# Tuning a minibinder against a phage gp6-like head-tail connector protein

The target is a phage gp6-like head-tail connector protein from Weissella, possibly a single domain of it: MEYKELSEPTDALALLKMLKKRLHIFHDEEDEMLKDILDASVEVVTQFTGVTNLENATYRNLILTRAMYVFNDQAEFFFENYRTEINDLALMDGGEHVAEQKTANA

The starting design is a 91-residue minibinder: SLLQQFVLLLATLIRKGWLTKDDRDALVKKFYKVDNAYYAGESSASVISKANDLEAEVKKAKANADPKNKEAIALHKAMIKVVKALKKQLQ

Folding the sequences together gives this model.
Amino acid sequence: MEYKELSEPTDALALLKMLKKRLHIFHDEEDEMLKDILDASVEVVTQFTGVTNLENATYRNLILTRAMYVFNDQAEFFFENYRTEINDLALMDGGEHVAEQKTANA
Amino acid sequence: SLLQQFVLLLATLIRKGWLTKDDRDALVKKFYKVDNAYYAGESSASVISKANDLEAEVKKAKANADPKNKEAIALHKAMIKVVKALKKQLQ
């Protein structure tokens, strides 16, 4: 229960509405595809930054931006174009990050 | 990418609170010097010079780490390995 906040229906619906507004999509015919893109984008941005807090505006914006890049078939340019913003979020002191796990060196 | 691997290792040290404020600030600053030079397309020699400064900073931070904290020491060692790999890739 407590680890479902990234997949909660109200959060997913809010992100979907925001994404559709950014893409100027006013119908529901692509919703399943857009939800899949959003789910993947949450995982990717979390992987890049270690952040899981959807109340963080930068984190939300990066998710939506990555989803737009994927929708436009430009996913390979997302990291390079947003590198500084991603790194700033990852290196943020005191931010909410993934729960501590024993960290093996890469 | 190697620079991304470095960021995630550094972020882990920051989140765990295993860096002094001075070491954290210096590592972040020197990381961005390398990262900005790399993506701006500066010469390999320029990027390697900045990477040498970053590696020295990681070694200094490692010397300040609690030697009994094996995980912190391992994270610093991993960061050094990533910087060395980056320099080798550029040569």

The site is largely helical. The binder's first helix lies against target F48, F79, N87 and L91, with R15 reaching target H97. Its second helix also meets target N87 and L91, and makes polar contacts with target R83, D88 and D93.

All structures here are models, and every effect on binding is a computed estimate that no experiment has checked. Each mutant is built from and compared with the working design, meaning the best one so far. Mutations always refer to binder residues.

## V7→L + Y39→E

Q: Binder V7, in helix 1, rests on target N87 and L91, while Y39, in helix 2, lies against target R83. What do leucine and glutamate do in their places?

A: The mutant is expected to be a weaker binder, and its model finds no reliable placement on the target. Glutamate could in principle pair with arginine, but it gives up the ring's broad surface, and leucine may crowd position 7. Either could be responsible.

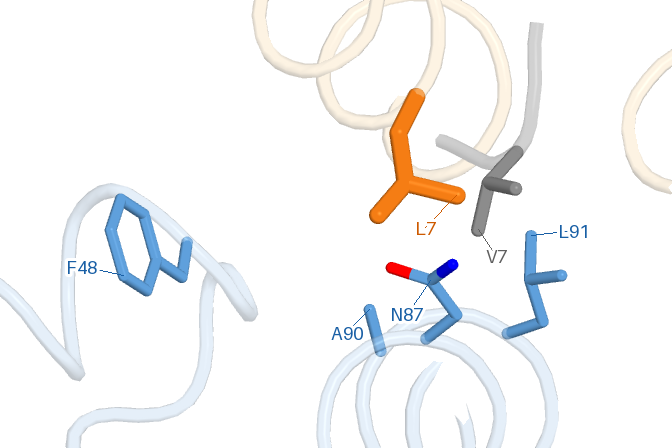
V7→L near target F48, N87, A90 and L91, with the old side chain gray, the new one orange and target residues blue, as in all close-ups. Only one of the repeated predictions is pictured each time, with dashes for its possible hydrogen bonds; some don't hold up in repeat predictions, and the text doesn't count them.

## A11→I

Q: Binder A11, in helix 1, just grazes target A90 and L91. How does the larger isoleucine fare?

A: A much weaker binder is expected, with no dependable bound arrangement. Light contact need not mean spare room: the helix probably passes too close to the target here for a branched side chain.

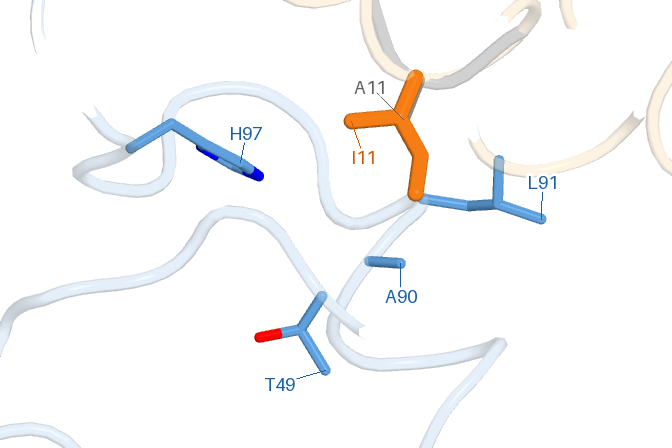
A11→I, overlaid on the earlier pose, with target T49, A90, L91 and H97.

## A11→V + A78→V

Q: Valine replaces both A11, beside target A90 and L91, and A78, in helix 4 without lasting target contact. What follows?

A: This mutant is expected to be a weaker binder, and its docking is uncertain. Crowding at position 11 would fit the isoleucine result, although A78→V could also disturb the binder's own fold.

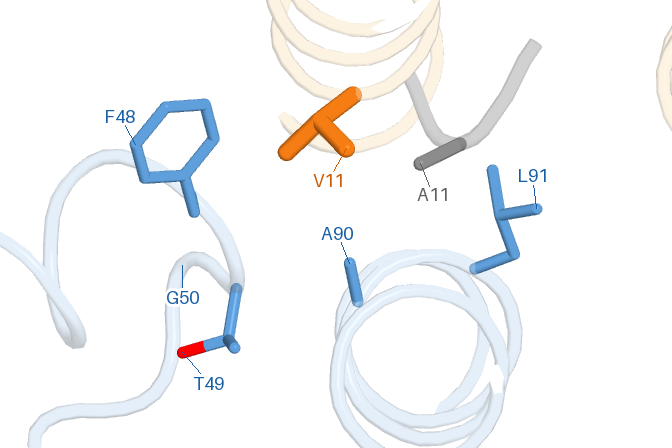
A11→V with target F48, T49, G50, A90 and L91.

## A11→L + Y39→D

Q: What if leucine takes A11's place by target A90 and L91, and aspartate replaces the Y39 ring on target R83?

A: The expectation is a far weaker binder, for which no convincing complex emerges. Leucine branches farther from the backbone than isoleucine or valine but may still be too bulky. Losing the tyrosine may add to the cost.

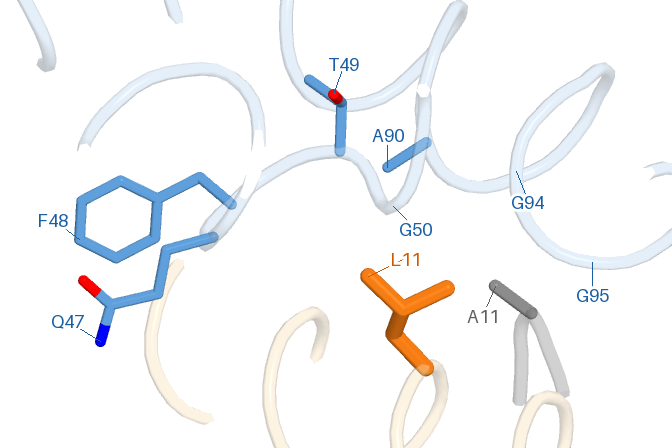
A11→L with target Q47, F48, T49, G50, A90, G94 and G95.

## V7→F + Y39→D

Q: Binder V7 contacts target N87 and L91, and Y39 contacts target R83. How do phenylalanine and aspartate compare?

A: The pair is expected to make a much weaker binder. The model cannot place it with confidence. A ring may not fit where valine sits, but the accompanying aspartate prevents a separate verdict.

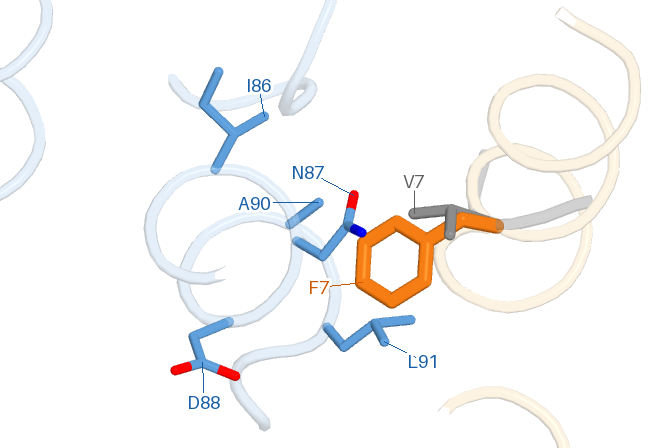
V7→F, overlaid on the earlier pose, with target I86, N87, D88, A90 and L91.

## Y32→K + Q89→E

Q: Binder Y32, in helix 2, leans on target N87 and hydrogen-bonds to target D88, including its backbone. Q89, in helix 4, has no regular target contact. What do lysine and glutamate change?

A: The mutant is expected to be about as strong a binder as the working design, and is not kept. K32 forms a salt bridge with target D88, while E89 stays off the interface. The binder shifts, and its F31 leaves target N87. The charge pair may roughly repay the lost contacts.

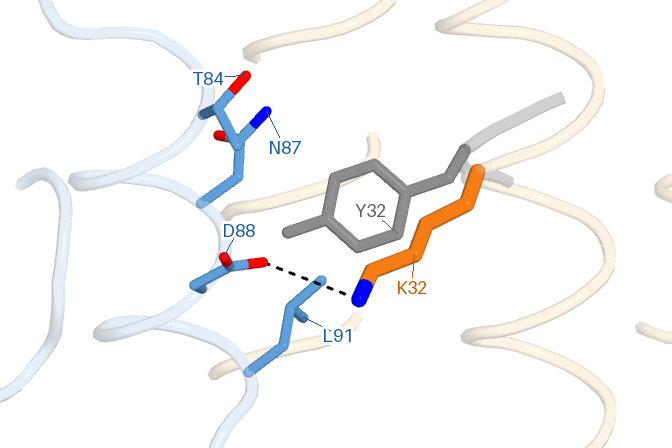
Y32→K with target T84, N87, D88 and L91.

## K16→T + L75→V

Q: Binder K16, in helix 1, brushes target Q101, and L75, in helix 4, has no stable contact with the target. What comes of threonine and valine?

A: Predicted binding is essentially unchanged, so the working design stays. Neither new residue holds onto the target. The binder moves, its R15 gaining hydrogen bonds to the backbone of target T49 and A90 while its V7 loses target N87. These changes may offset each other.

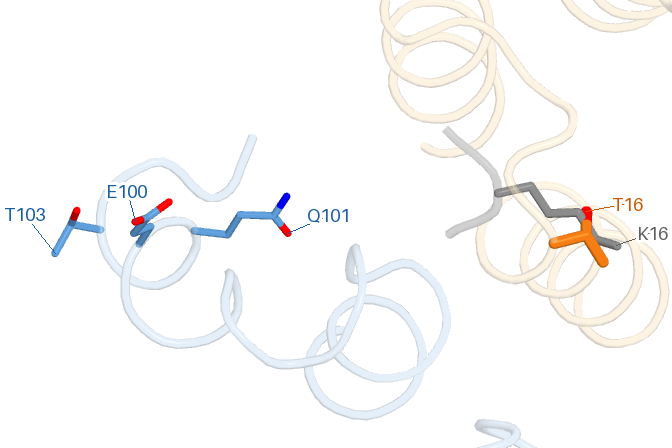
K16→T with target E100, Q101 and T103.

## L8→Y + I14→G

Q: In helix 1, L8 lightly touches target Q47, F48 and T49, and I14 sits against target L91. What happens with tyrosine at 8 and glycine at 14?

A: A weaker binder is expected, and no trustworthy pose appears. Glycine removes a hydrophobic contact and can loosen a helix, while tyrosine adds bulk. Their effects cannot be separated.

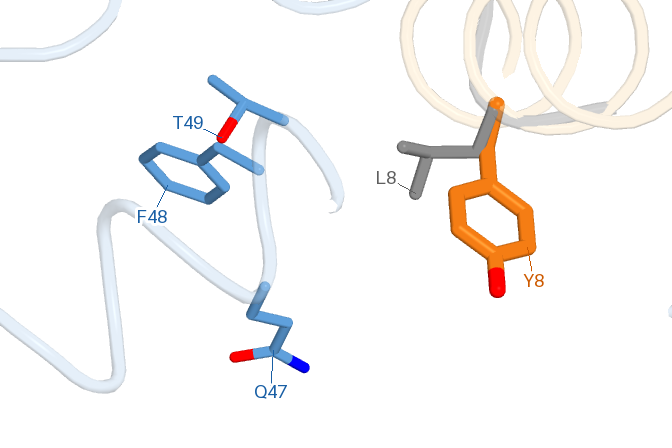
L8→Y, overlaid on the earlier pose, with target Q47, F48 and T49.

## L8→D

Q: Binder L8 only skims target Q47, F48 and T49. What does aspartate do there?

A: It is expected to give a weaker binder, without a well-defined position on the target. A charge beside target F48 would probably shed water without finding a partner, suggesting that leucine matters more than its light contacts imply.

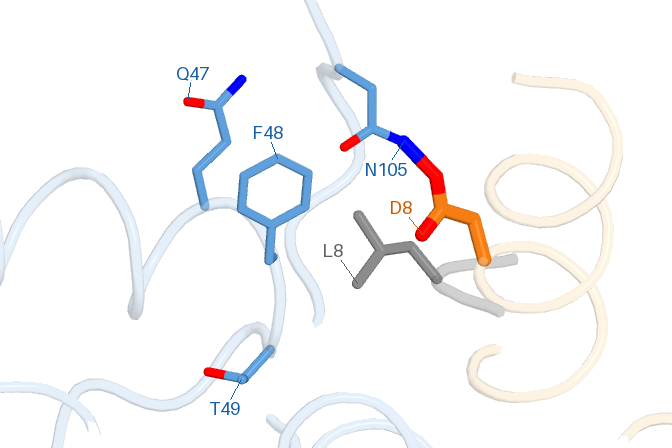
L8→D with target Q47, F48, T49 and N105.

## L8→H + Y32→F

Q: Histidine replaces L8, near target Q47, F48 and T49. Phenylalanine replaces Y32, which contacts target N87 and hydrogen-bonds to target D88. What is the result?

A: The mutant is expected to be a weaker binder. In a shifted pose, H8 just reaches target F48, and binder Q4 loses that residue. F32 lies against target T84, N87, D88 and L91 but has no hydroxyl for hydrogen bonding. Both the missing bonds and the missing leucine may contribute.

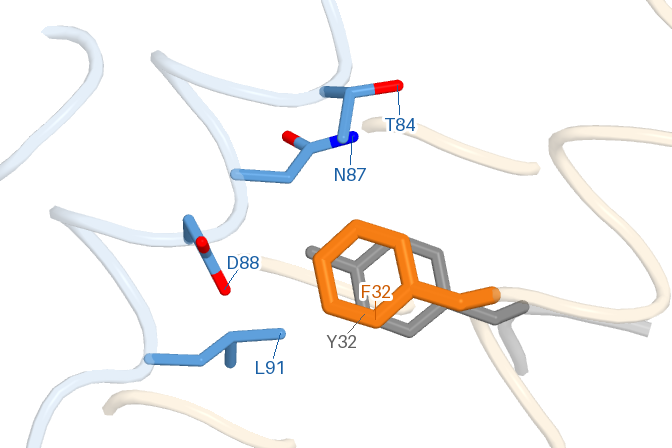
Y32→F with target T84, N87, D88 and L91.

## L10→A + F31→M

Q: Binder L10, in helix 1, presses on target L91, and F31, in helix 2, on target N87. How do alanine and methionine perform?

A: Together they are expected to yield a weaker binder. Both only graze target L91, and the binder repositions so that its R15 meets target G95. Thinner hydrophobic packing around target L91 and N87 is a plausible cause.

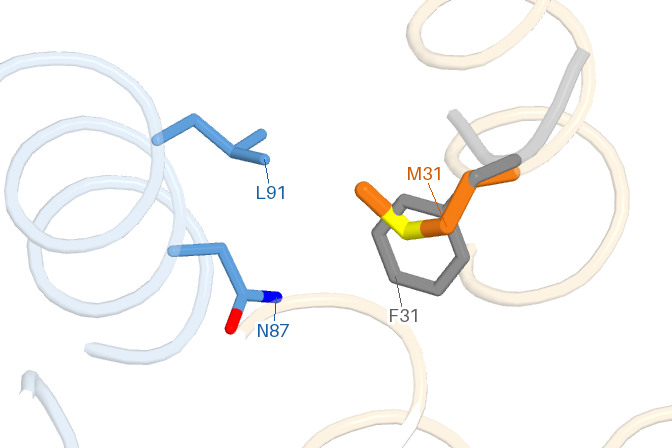
F31→M with target N87 and L91.

## A11→G

Q: Binder A11 makes slight contact with target A90 and L91. What does removing its methyl group do?

A: This mutant is expected to be a stronger binder and becomes the working design. G11 still touches both residues lightly. Binder R15 gains a hydrogen bond to the backbone of target A90, and binder Y32 now packs against target L91. Glycine usually costs helix stability, but here it probably allows a closer fit, consistent with the results for larger side chains.

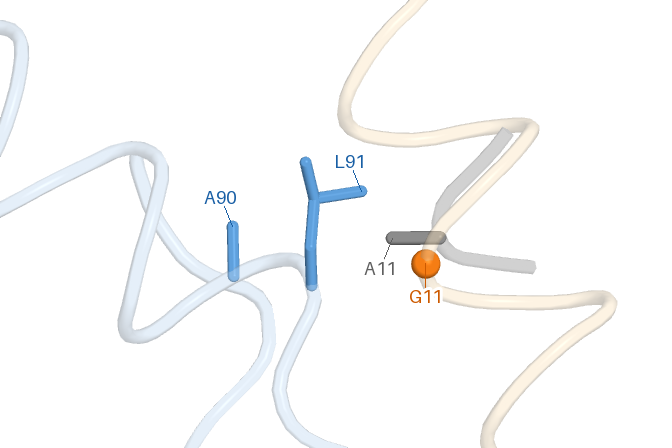
A11→G with target A90 and L91.

## Q4→R + R15→K

Q: In helix 1 of the working design, Q4 lies against target F79, and R15 hydrogen-bonds to the backbone of target A90. What do arginine at 4 and lysine at 15 bring?

A: A stronger binder is expected, and both mutations join the working design. R4 keeps target F79 and hydrogen-bonds to target N87 and the backbone of target F48. K15 merely brushes the target's G94–E96 loop.

As the pose adjusts, binder D35 hydrogen-bonds to target N87, binder N36 does so to target R83, and binder Y39 reaches target F79. Binder V7 loses target N87, and binder F31 loses target L91. The richer polar network may explain the gain, though neither mutation is tested alone.

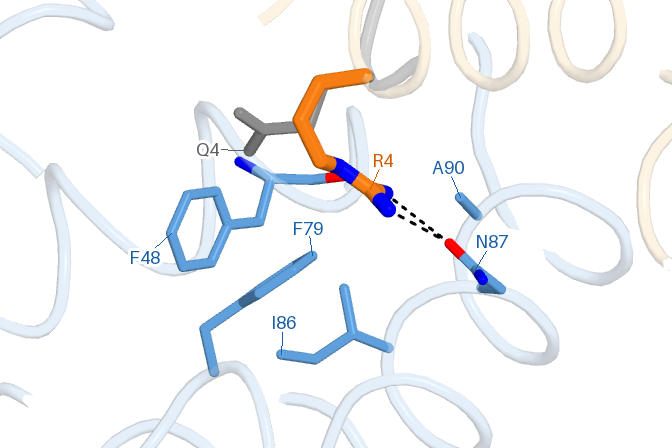
Q4→R, with the old binder overlaid on the new pose, beside target F48, F79, I86, N87 and A90.

## L8→A

Q: Binder L8 now packs against target T49. What happens when it is trimmed to alanine?

A: The mutant is expected to be a far weaker binder. A8 makes no sustained contact, and binder R4 loses its hydrogen bond to the backbone of target F48. Leucine's reach probably steadies this part of helix 1 on the target.

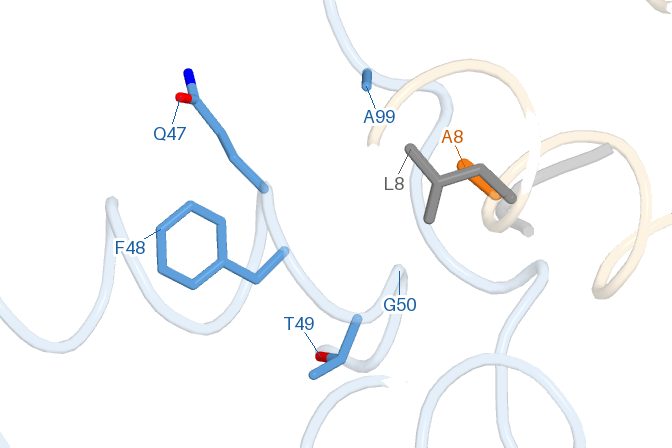
L8→A with target Q47, F48, T49, G50 and A99.

## L2→P + Y32→K

Q: Binder L2, at the start of helix 1, has no consistent target contact. Y32 touches target N87 and L91 and hydrogen-bonds to target D88. How do proline and lysine fare?

A: The combination is expected to be a stronger binder and is carried forward as the working design. P2 stays clear of the target, in a first turn where helices often tolerate proline. K32 forms a salt bridge with target D88. The pose shifts, bringing binder K15 onto target G94, while binder R4 loses its bond to target F48 and binder I14 leaves target L91.

The same salt bridge brought no net gain alongside Q89→E, so the improvement may depend on the other changes now present or on the proline.

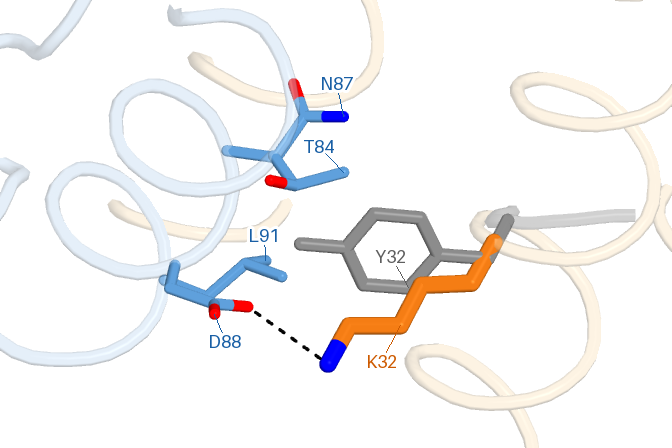
Y32→K with target T84, N87, D88 and L91.

## F31→W

Q: Binder F31 rests on target N87. What is the effect of tryptophan's larger ring?

A: A weaker binder is expected. W31 covers both target N87 and L91, and binder R4 regains its bond to the backbone of target F48. However, the pose moves, separating binder V7 from target A90 and binder K15 from target G94. The ring may win local contact at the expense of helix 1's fit.

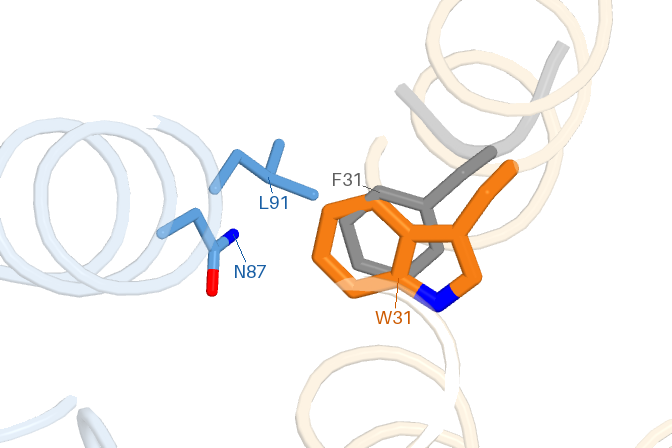
F31→W with target N87 and L91.

## G11→T + Y39→V

Q: Binder G11 lightly contacts target A90, L91, G94 and G95, and Y39 lies across target F79 and R83. What follows from threonine and valine?

A: The mutant is expected to be a much weaker binder, with no credible docked structure. Threonine puts branching back into an apparently tight spot, and valine lacks tyrosine's reach. Both may hurt.

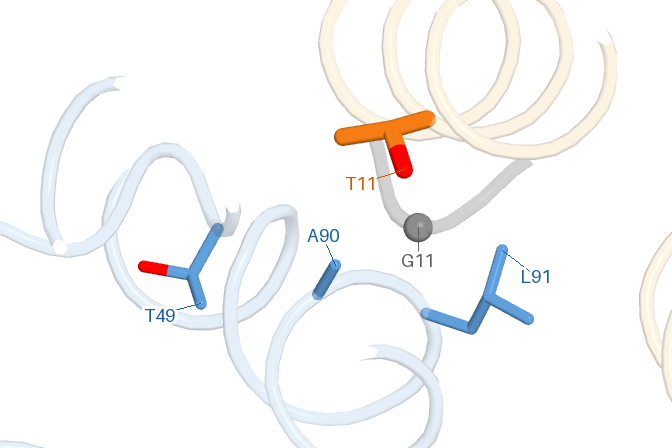
G11→T with target T49, A90 and L91.

## V7→F + L8→Y

Q: Binder V7 sits on target A90 and L91, and L8 on target T49. What do two adjacent aromatic rings do?

A: They are expected to produce a far weaker binder, whose placement is unresolved. The added bulk may hold helix 1 off the target, though neither ring can be blamed individually.

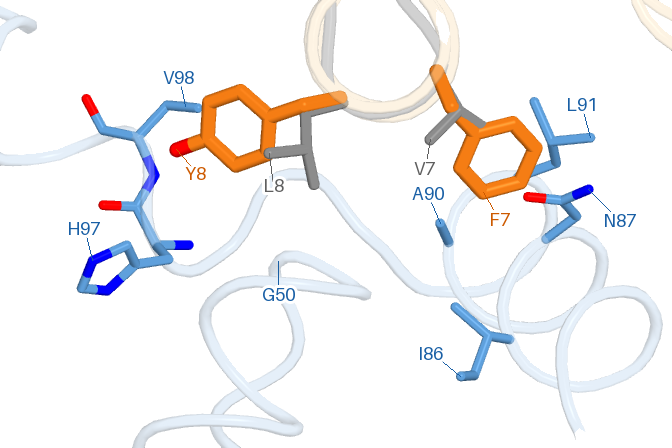
V7→F + L8→Y, overlaid on the earlier pose, with target G50, I86, N87, A90, L91, H97 and V98.

## L8→A with P2 and K32 present

Q: Binder L8 still contacts target T49. How does alanine fare in this background?

A: Again, a much weaker binder is expected. A8 only grazes target Q47, and a new contact between binder R4 and target F48 does not compensate. This time R4 has no bond to that backbone to lose, which points to leucine's own packing as the important feature.

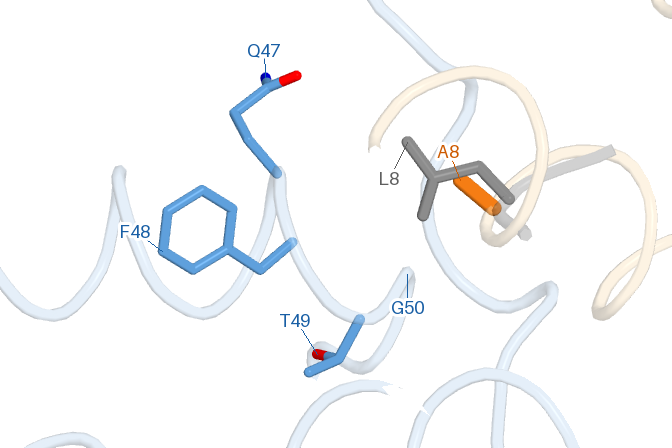
L8→A with target Q47, F48, T49 and G50.

## The final design and what the target wants

The best design carries L2→P + Q4→R + A11→G + R15→K + Y32→K. It is expected to be a much stronger binder than the starting design, and its interface is modeled with confidence.

Its sequence is: SPLRQFVLLLGTLIKKGWLTKDDRDALVKKFKKVDNAYYAGESSASVISKANDLEAEVKKAKANADPKNKEAIALHKAMIKVVKALKKQLQ

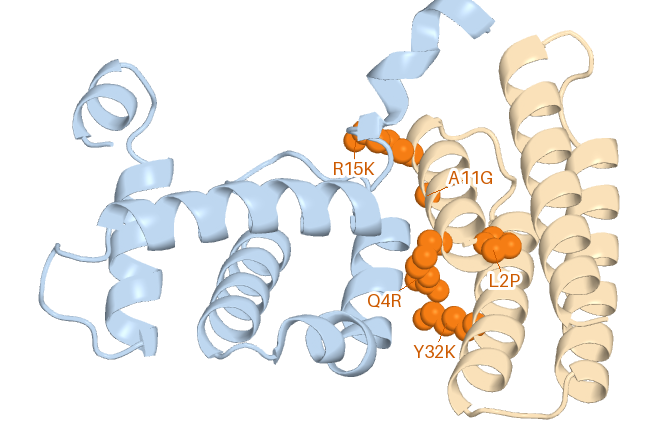
The final complex, with the target pale blue, the binder pale orange and side chains that differ from the start as orange spheres.

The predictions favor a close, moderately sized hydrophobic fit around target A90 and L91. Binder V7, L10 and V28 supply the packing, with glycine at 11 apparently leaving room for it. Leucine is preferred at 8, against target T49, and phenylalanine at 31, against target N87.

Around this patch, the favored design uses polar and charged side chains. Binder R4 lies on target F79 and hydrogen-bonds to target N87, K15 rests on the target's G94–E96 loop, and K32 pairs with target D88. Binder D35 forms a salt bridge with target R83 and a hydrogen bond with target N87, while N36 hydrogen-bonds to target R83 and Y39 covers target F79 and R83. R4, K15 and K32 each arrived with another mutation, and V28, D35 and N36 were never varied, so their individual worth is uncertain.

The predictions argue most clearly against bulk at binder position 11, alanine or aspartate at 8, and tryptophan at 31. Enlarging V7, shrinking L10 or replacing Y39 with an acid or valine also looks unfavorable, although that evidence comes only from double mutants.